# Binding a nanobody along the edge of a frog galectin

The edge of a β-sheet poses a mixed chemical problem: its backbone offers hydrogen bonds that demand precise alignment, while its side chains present both oily and polar surfaces. Here the site lay on a galectin from Ranoidea, where a C-terminal strand ran beside an N-terminal loop.

Target sequence: MAADGVVLNHLNLQSGHCVEVKAIIPEGCKGFAINLGKDHKNYLLHFNARFDLHGDTHKIVCNSKEDNAWGVEQRESFFPFQEGSETSICFKYDKDKINVQLSSGENFSFPARFPSDVISFLSLEGIQLKCLTLE

Starting nanobody (VHH) sequence: QVQLVESGGGLVQAGGSLRLSCTASGYIFRIYFMAWYRQAPGKERELVAAIQGDGSTDYADSVKGRFTISRDNTKNTVSLQMDSLKPEDTAVYYCNALIGSSSRLRIDAFWGQGTQVTVSS

Co-folded model of the target and the binder:
Amino acid sequence: MAADGVVLNHLNLQSGHCVEVKAIIPEGCKGFAINLGKDHKNYLLHFNARFDLHGDTHKIVCNSKEDNAWGVEQRESFFPFQEGSETSICFKYDKDKINVQLSSGENFSFPARFPSDVISFLSLEGIQLKCLTLE
Amino acid sequence: QVQLVESGGGLVQAGGSLRLSCTASGYIFRIYFMAWYRQAPGKERELVAAIQGDGSTDYADSVKGRFTISRDNTKNTVSLQMDSLKPEDTAVYYCNALIGSSSRLRIDAFWGQGTQVTVSS
């Protein structure tokens, strides 16, 4: 399988630390995803913003993937994204969960469904990375 | 200031070969990711090949077995060897890199200006 965009295999995001993803949402974007985990088969978090995708309109749908098997979806009630706009999303890893902070002020958490000492993998789908800031 | 400079594009007949090169210059603490993208007229830009800081590689299905990405860390250079070229490979090829500056906490994306590859039948 060819990569759809940015893949980092050596992101050293340890518990208590965060990564800020600044990116541009393309015009005409149907959806984008930011994946954090161990590798392409093991996501602690699949953050999927759906403009018009899989029957969803303006919906944030999060999930985990473990040994290439998807877990149970978690859906949010807000959607502060616009096509063609820049966005910033902060992910803070706290061993039992990932806290997500959107630049518009909304926040939520997603449970860490399998153990990981560090988040070593980050990938982007359907969105253009500008920079990553790690703390 | 970091800059990416591509070279090696040109005109070649189908079945031929080209080697693209992209060199990162400026204050570079670490290169985390380098890739080649391409954009054909009337189409969206697509990933062609990528190489991670650890040397692991990934390729678009359409170029597997024909293209080889490689990296020279001593020169901050990524190359794309393109063999068995087809007219469908005609596009502007863009170098992309994720580079850490003197701040270990920030990784920025950079793009080159592009180099034209034209494959005639």
């Amino acid at each position: 399988m060819a990569a759809d965009g940015v893949v980092l295999n050596h992101l050293n995001l340890q518990s208590g630390h965060c990564v800020e993803v600044k990116a541009i949402i393309p015009e005409g974007c149907k959806g984008f995803a930011i994946n954090l985990g161990k590798d392409h088969k093991n996501y602690l978090l699949h953050f999927n913003a759906r403009f018009d995708l899989h029957g969803d309109t303006h919906k944030i749908v999060c999930n985990s993937k473990e040994d290439n098997a998807w877990g149970v979806e978690q859906r949010e009630s807000f959607f502060p994204f616009q096509e063609g706009s820049e966005t910033s999303i902060c992910f803070k890893y706290d061993k039992d969960k990932i806290n997500v902070q959107l630049s518009s002020g909304e926040n939520f958490s997603f449970p860490a469904r399998f153990p990981s000492d560090v988040i070593s993998f980050l990938s982007l789908e359907g969105i253009q990375l500008k920079c990553l800031t790690l703390e | 200031q970091v800059q990416l400079v591509e070279s090696g594009g040109g005109l070649v007949q189908a079945g031929g070969s080209l080697r693209l090169s992209c060199t990162a210059s400026g204050y570079i603490f670490r290169i985390y990711f380098m890739a080649w993208y391409r954009q054909a007229p009337g189409k969206e830009r697509e990933l062609v090949a990528a190489i991670q800081g650890d040397g692991s590689t990934d390729y678009a299905d359409s170029v597997k077995g024909r293209f080889t990405i490689s990296r020279d860390n001593t020169k901050n250079t990524v190359s794309l060897q393109m063999d068995s070229l087809k007219p469908e490979d005609t596009a502007v090829y863009y170098c992309n890199a994720l580079i850490g500056s003197s701040s270990r906490l920030r990784i920025d994306a950079f793009w080159g200006q592009g180099t034209q590859v034209t494959v005639s039948s």

Numbering is sequential along each chain and follows no antibody scheme. All structures and outcomes below were predicted by a structural model, and although plausible, none was verified by experiment.

At the start, the binder's CDR3 lay along the target strand, with Leu105, Ile107 and Ala109 making backbone hydrogen bonds to target Leu134, Leu132 and Lys130, respectively. CDR1 and CDR2 faced the target loop. Each round was built on and compared with the current lead, the best design up to that point.

## The target loop and the strand beside it

Round 1 combined Asp54Leu in CDR2 with Ile107Arg in CDR3. Asp54 had touched and hydrogen-bonded to target His10, while Ile107 had rested against target Leu132 and Leu134. The pair yielded a binder predicted to grip the target less firmly than the starting design. Leu54 still touched His10 but lost the hydrogen bond, and Arg107 kept its backbone bond but no longer nestled against Leu132. Either the missing bond or a charge placed among leucines could have been responsible.

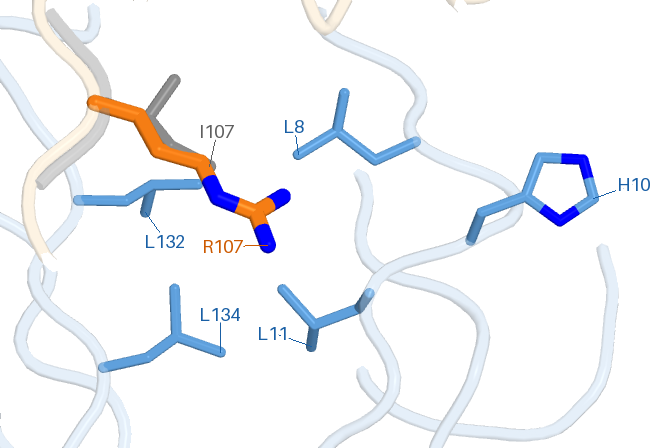
Ile107Arg near target Leu8, His10, Leu11, Leu132 and Leu134, with the old side chain in gray, the new one in orange and target residues in blue. Dashes in these pictures mark polar contacts in a single prediction; a bond that most other predictions lack is treated as absent in the text.

Round 2 tested Phe33Ser in CDR1, where the ring had covered target Val6 and Val7. In this variant, the binder's modelled hold on the target was about unchanged, and the starting design remained the lead. Ser33 only grazed Val7, but binder Tyr32 reached target Leu8, and framework Tyr37 met target Gly5 and bonded to the Val6 backbone. These contacts may have offset the loss of the ring.

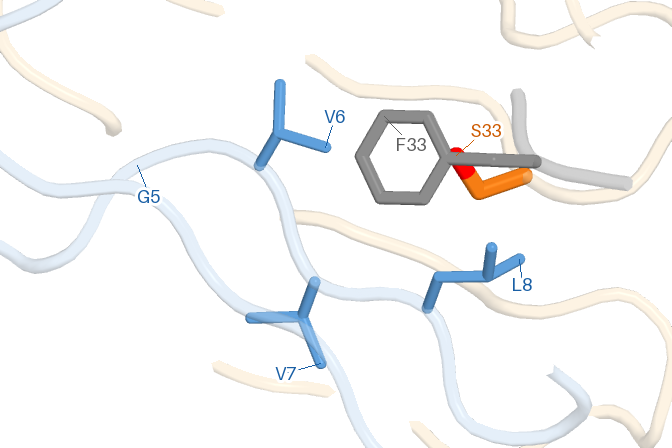
Phe33Ser beside target Gly5, Val6, Val7 and Leu8.

Round 3 introduced Ile107Phe, replacing the side chain that lay against target Leu132 and Leu134. The model's call was that binding went up, and the variant became the current lead. Phe107 kept both contacts and the backbone bond, and also reached target Leu8. The broader ring probably buried more of this leucine patch, enough to outweigh the loss of hydrogen bonds from binder Gln52 and Asp54.

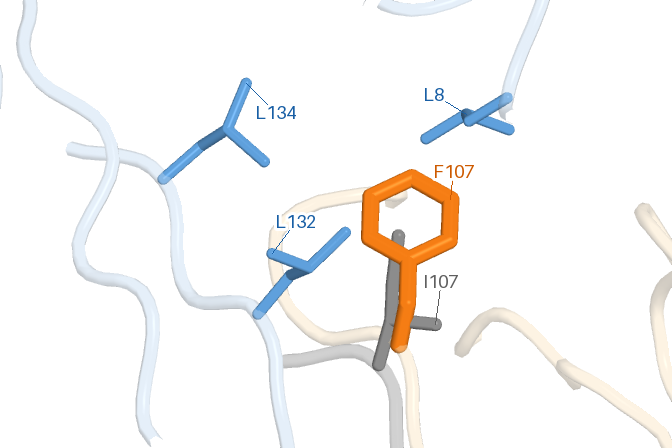
Ile107Phe with target Leu8, Leu132 and Leu134.

Round 4 made the substitution Ala109Trp in CDR3. The alanine had touched target Leu129 and Lys130 and paired with the Lys130 backbone. In this variant, predicted recognition of the target was far poorer. The model could not place the binder reliably, so no new contacts could be read. A plausible explanation was that backbone pairing left too little room for an indole ring.

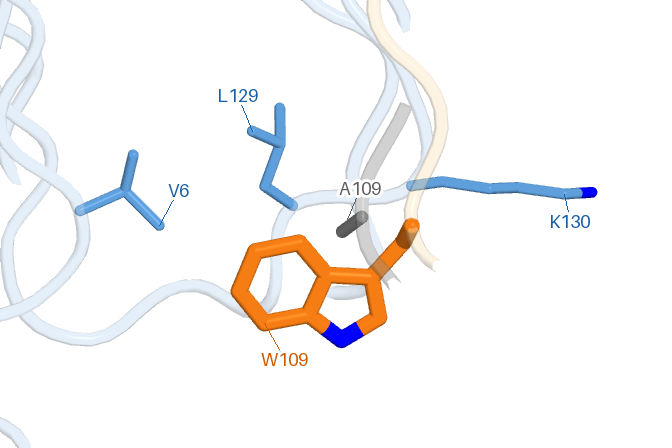
Ala109Trp with target Val6, Leu129 and Lys130.

Round 5 paired Phe33Val with Asp108Tyr. Phe33 had lain over target Val6 and Val7, whereas Asp108 in CDR3 had scarcely reached target Lys130 and Cys131. With both introduced, the computed affinity rose, and both were carried forward. Tyr108 leaned on Cys131, Val33 just brushed target Leu8, and the binder shifted position. Binder Tyr32 now met target Leu134, while framework Leu47 touched target Val7 and Tyr37 bonded to its backbone. Some contacts disappeared, including that between Phe107 and target Leu8. The new seating may have explained the gain, but neither substitution could be credited alone.

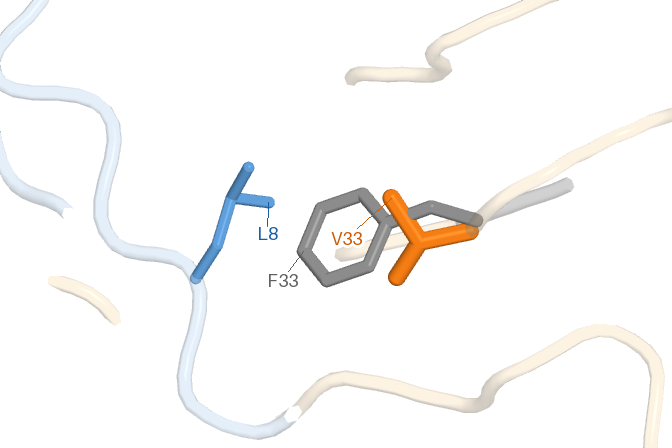
Phe33Val near target Leu8, with the old binder superimposed on the new pose.

Round 6 combined Tyr108Trp and Ala109Phe. Tyr108 had contacted target Cys131, and Ala109 had touched target Leu129 while bonding to the Lys130 backbone. Modelled recognition was far poorer than in the current lead, and no dependable arrangement of the complex emerged. As in round 4, crowding at binder position 109 was a reasonable suspect, although Trp108 could also have contributed.

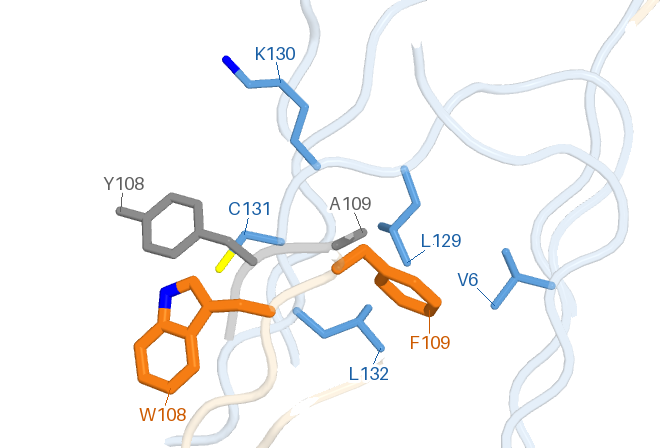
Ala109Phe and Tyr108Trp with target Val6 and Leu129 through Leu132.

## Around target Leu132, His10 and Leu134

Round 7 tested Phe107Ile, restoring the original residue. In the current lead, the only clear contact of Phe107 was its backbone bond to target Leu132. The reversion yielded a binder expected to grip much less firmly. Ile107 kept that bond and even settled against Leu132, but the binder moved, separating Tyr32 from target Leu134, and Tyr37 and Leu47 from target Val7. The ring may therefore have mattered for how the whole binder sat.

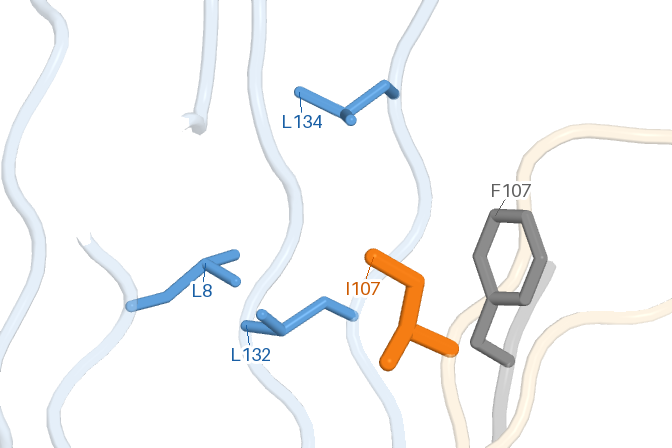
Phe107Ile with target Leu8, Leu132 and Leu134.

Round 8 brought Asp58Leu to CDR2, where the aspartate had touched target Asn9 and His10 and hydrogen-bonded to the histidine. The binder's predicted hold was much weaker. Leu58 contacted target Val7 instead, and Tyr32 lost target Leu134. A leucine side chain cannot form hydrogen bonds, and its new nonpolar contact apparently did not replace the polar one.

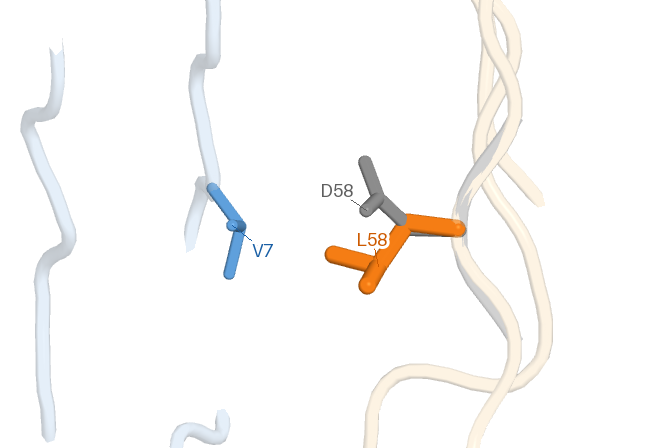
Asp58Leu near target Val7, with the old binder superimposed on the new pose.

Round 9 tried Phe107Val, again at the residue paired with the backbone of target Leu132. The computed verdict was that binding went sharply down. Val107 kept the bond and touched Leu132, but the binder shifted and shed the same Tyr32, Tyr37 and Leu47 contacts as in round 7. The similar behaviour of isoleucine and valine suggested that hydrophobicity alone was insufficient here, and that size or shape also counted.

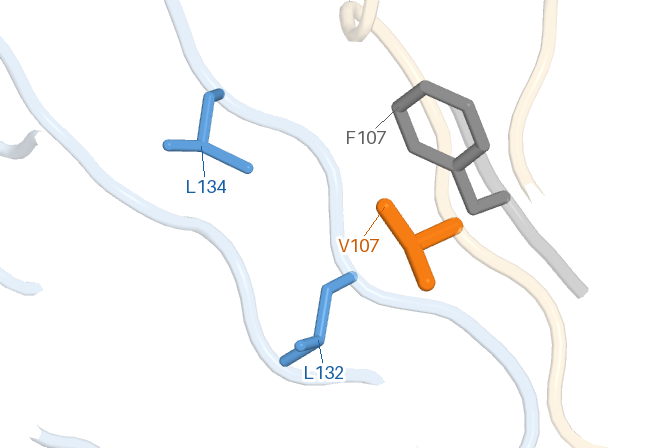
Phe107Val with target Leu132 and Leu134.

Round 10 introduced Leu105Gly in CDR3. The leucine had both lain against target Leu134 and bonded to its backbone. In this variant, modelled recognition was much poorer. Gly105 retained the hydrogen bond but had no side chain to bury. Lost nonpolar contact probably mattered, as might glycine's flexibility, which makes a loop more costly to order.

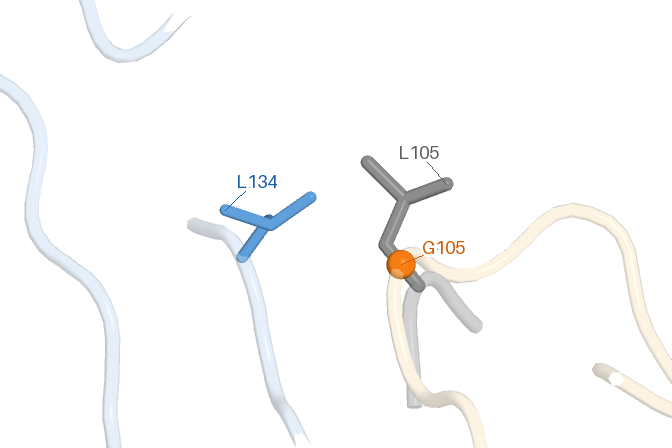
Leu105Gly beside target Leu134.

## The target's leucines and their neighbours

Round 11 tested Tyr32Phe in CDR1, where the tyrosine had spanned target Leu8 and Leu134. With this substitution, the predicted affinity rose, and the variant became the current lead. Phe32 kept both contacts and added target Leu11. Burying a hydroxyl without a partner is costly, so removing it probably suited the ring to these three leucines.

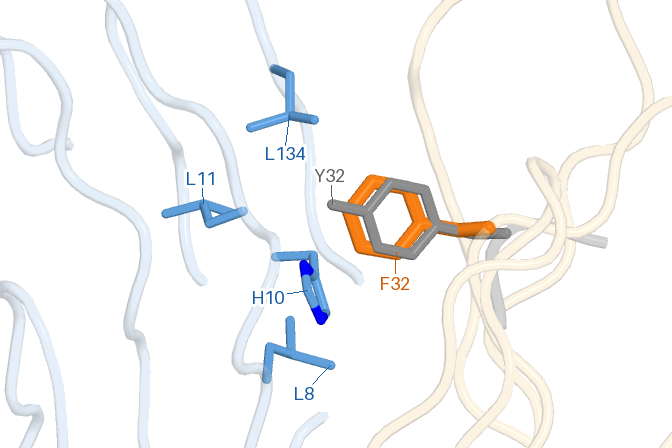
Tyr32Phe with target Leu8, His10, Leu11 and Leu134.

Round 12 made the substitution Leu98Ala at the base of CDR3. Leu98 had bridged target Leu8 in the loop and Leu129 in the strand. Predicted recognition was far poorer than in the current lead, and the binder's position became uncertain. A methyl group was probably too short to fill the space between those leucines.

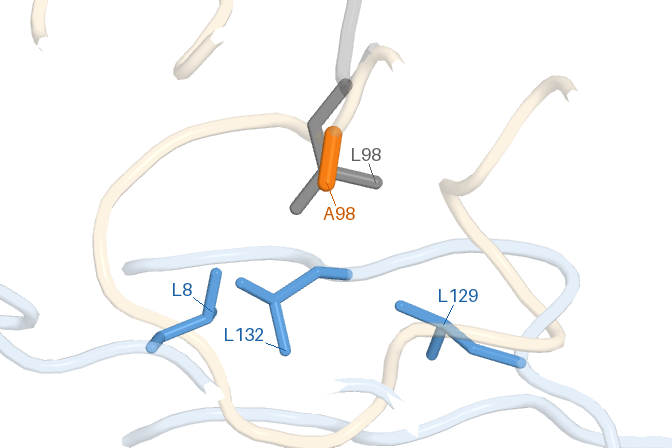
Leu98Ala overlaid on the earlier design's pose, with target Leu8, Leu129 and Leu132.

Round 13 examined Arg106Gly in CDR3. The arginine had lain along target Cys131 and hydrogen-bonded to target Thr133. The change yielded a binder predicted to grip less firmly. Gly106 only skimmed the strand, and neighbouring Leu105 lost both its backbone bond and its side-chain contact with target Leu134, although Tyr108 gained target Lys130. The arginine may thus have helped keep this stretch of CDR3 aligned.

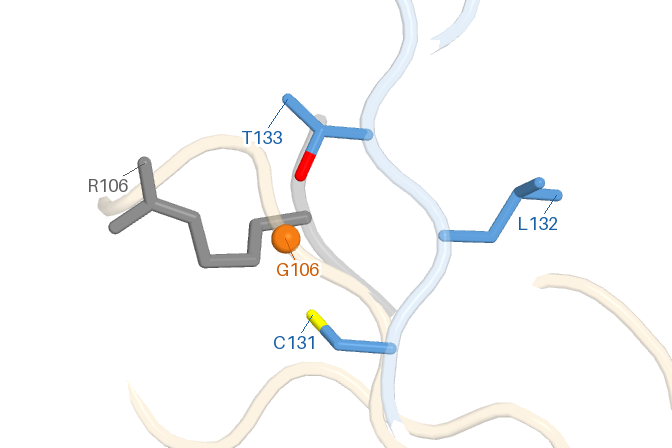
Arg106Gly with target Cys131, Leu132 and Thr133.

Round 14 tried Leu98Phe, at the side chain between target Leu8 and Leu129. The binder's computed hold was much weaker, and the model found no trustworthy placement for it. Taken with round 12, this suggested a closely fitted space that alanine underfilled and a rigid ring overcrowded.

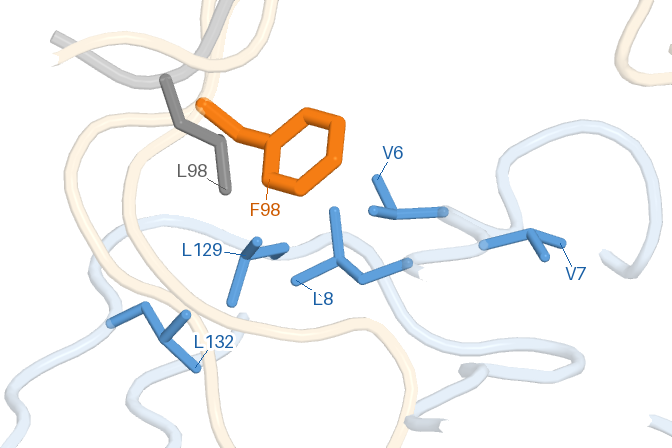
Leu98Phe overlaid on the earlier design's pose, with target Val6, Val7, Leu8, Leu129 and Leu132.

## Between target Val7 and Leu134

Round 15 combined Phe32Gln and Val33Leu. Phe32 had contacted target Leu8, Leu11 and Leu134, while Val33 had only brushed Leu8. The model's call was that binding went steeply down. Gln32 retained Leu8 alone, Leu33 hardly reached target Val7, and binder Asp58 parted from target His10. Putting a polar amide among leucines was a likely cause, though its effect was not isolated.

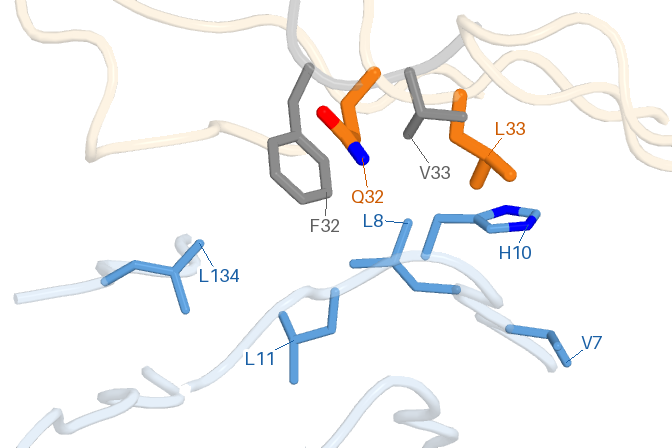
Phe32Gln and Val33Leu with target Val7, Leu8, His10, Leu11 and Leu134.

Round 16 paired Val33Arg with Leu105Phe. Val33 had sat at the fringe of target Leu8, and Leu105 had engaged target Leu134 through both backbone and side chain. In this variant, predicted recognition was far poorer. Yet Arg33 touched Leu8 and bonded to the backbone of target Val7, and Phe105 preserved the leucine's interactions. These contacts did not explain the result, although the separation of Phe32 from Leu134 offered a possible clue.

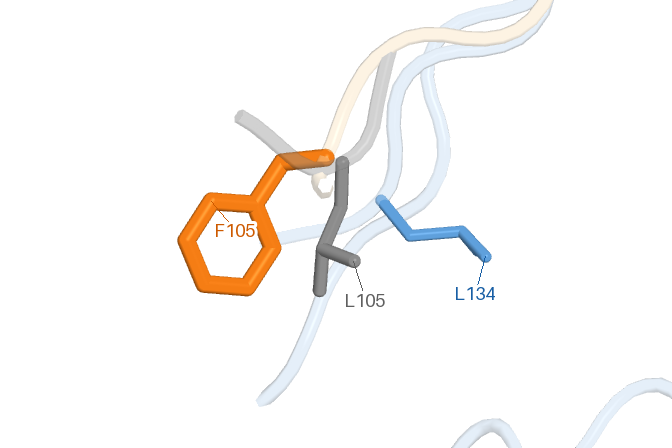
Leu105Phe beside target Leu134.

Round 17 combined Gln52His in CDR2 with Phe107Tyr. Gln52 had touched target His10, and Phe107 had paired with the backbone of target Leu132. With both introduced, the expected affinity held roughly steady, and the current lead was retained. Each new residue kept its predecessor's contact, while Asp58 fitted less closely against His10. Binder position 107 appeared to tolerate another aromatic ring, at least in this pairing.

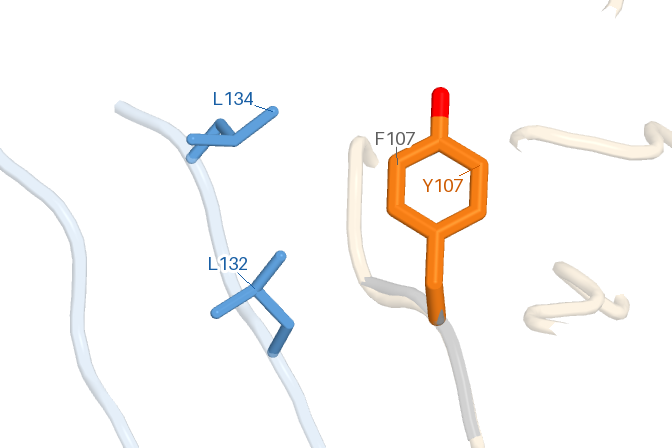
Phe107Tyr with target Leu132 and Leu134.

## The interface as a whole

The best design was the lead from round 11, carrying Tyr32Phe, Phe33Val, Ile107Phe and Asp108Tyr. It was predicted to bind far better than the starting nanobody, and its interface was modelled with confidence.

Final sequence: QVQLVESGGGLVQAGGSLRLSCTASGYIFRIFVMAWYRQAPGKERELVAAIQGDGSTDYADSVKGRFTISRDNTKNTVSLQMDSLKPEDTAVYYCNALIGSSSRLRFYAFWGQGTQVTVSS

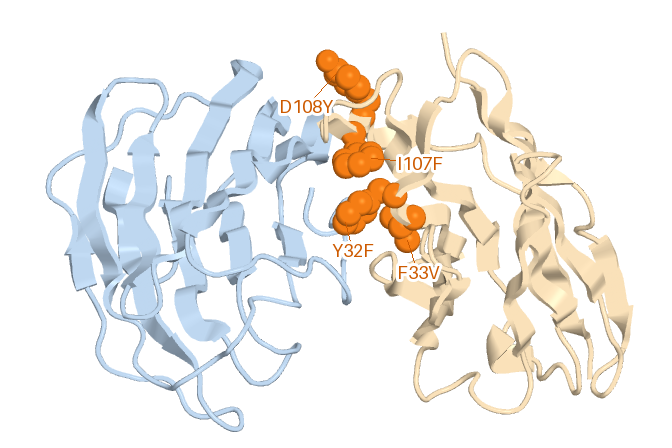
The final complex, with the target in pale blue, the binder in pale orange and the side chains that differ from the start as orange spheres.

Along the strand, the predictions favored a CDR3 whose backbone paired with target Lys130, Leu132 and Leu134. The preferred binder side chains were leucine at 105, arginine at 106, an aromatic ring at 107 and a small alanine at 109. Over the target's leucines, they favored phenylalanine at binder position 32 and leucine at 98. Val33 and Tyr108 were beneficial as a pair, with their separate contributions unknown.

Along the loop, the favored design kept polar partners: binder Asp58 for target His10, Tyr37 for the backbone of target Val7, and Arg45 in a salt bridge with target Asp4. Those last two binder residues were never varied.

The predictions argued against glycine at binder positions 105 and 106, β-branched residues at 107, shrinking or enlarging Leu98, and a nonpolar replacement for Asp58. They also disfavored a bulky ring at 109 and, less certainly, a polar amide at 32.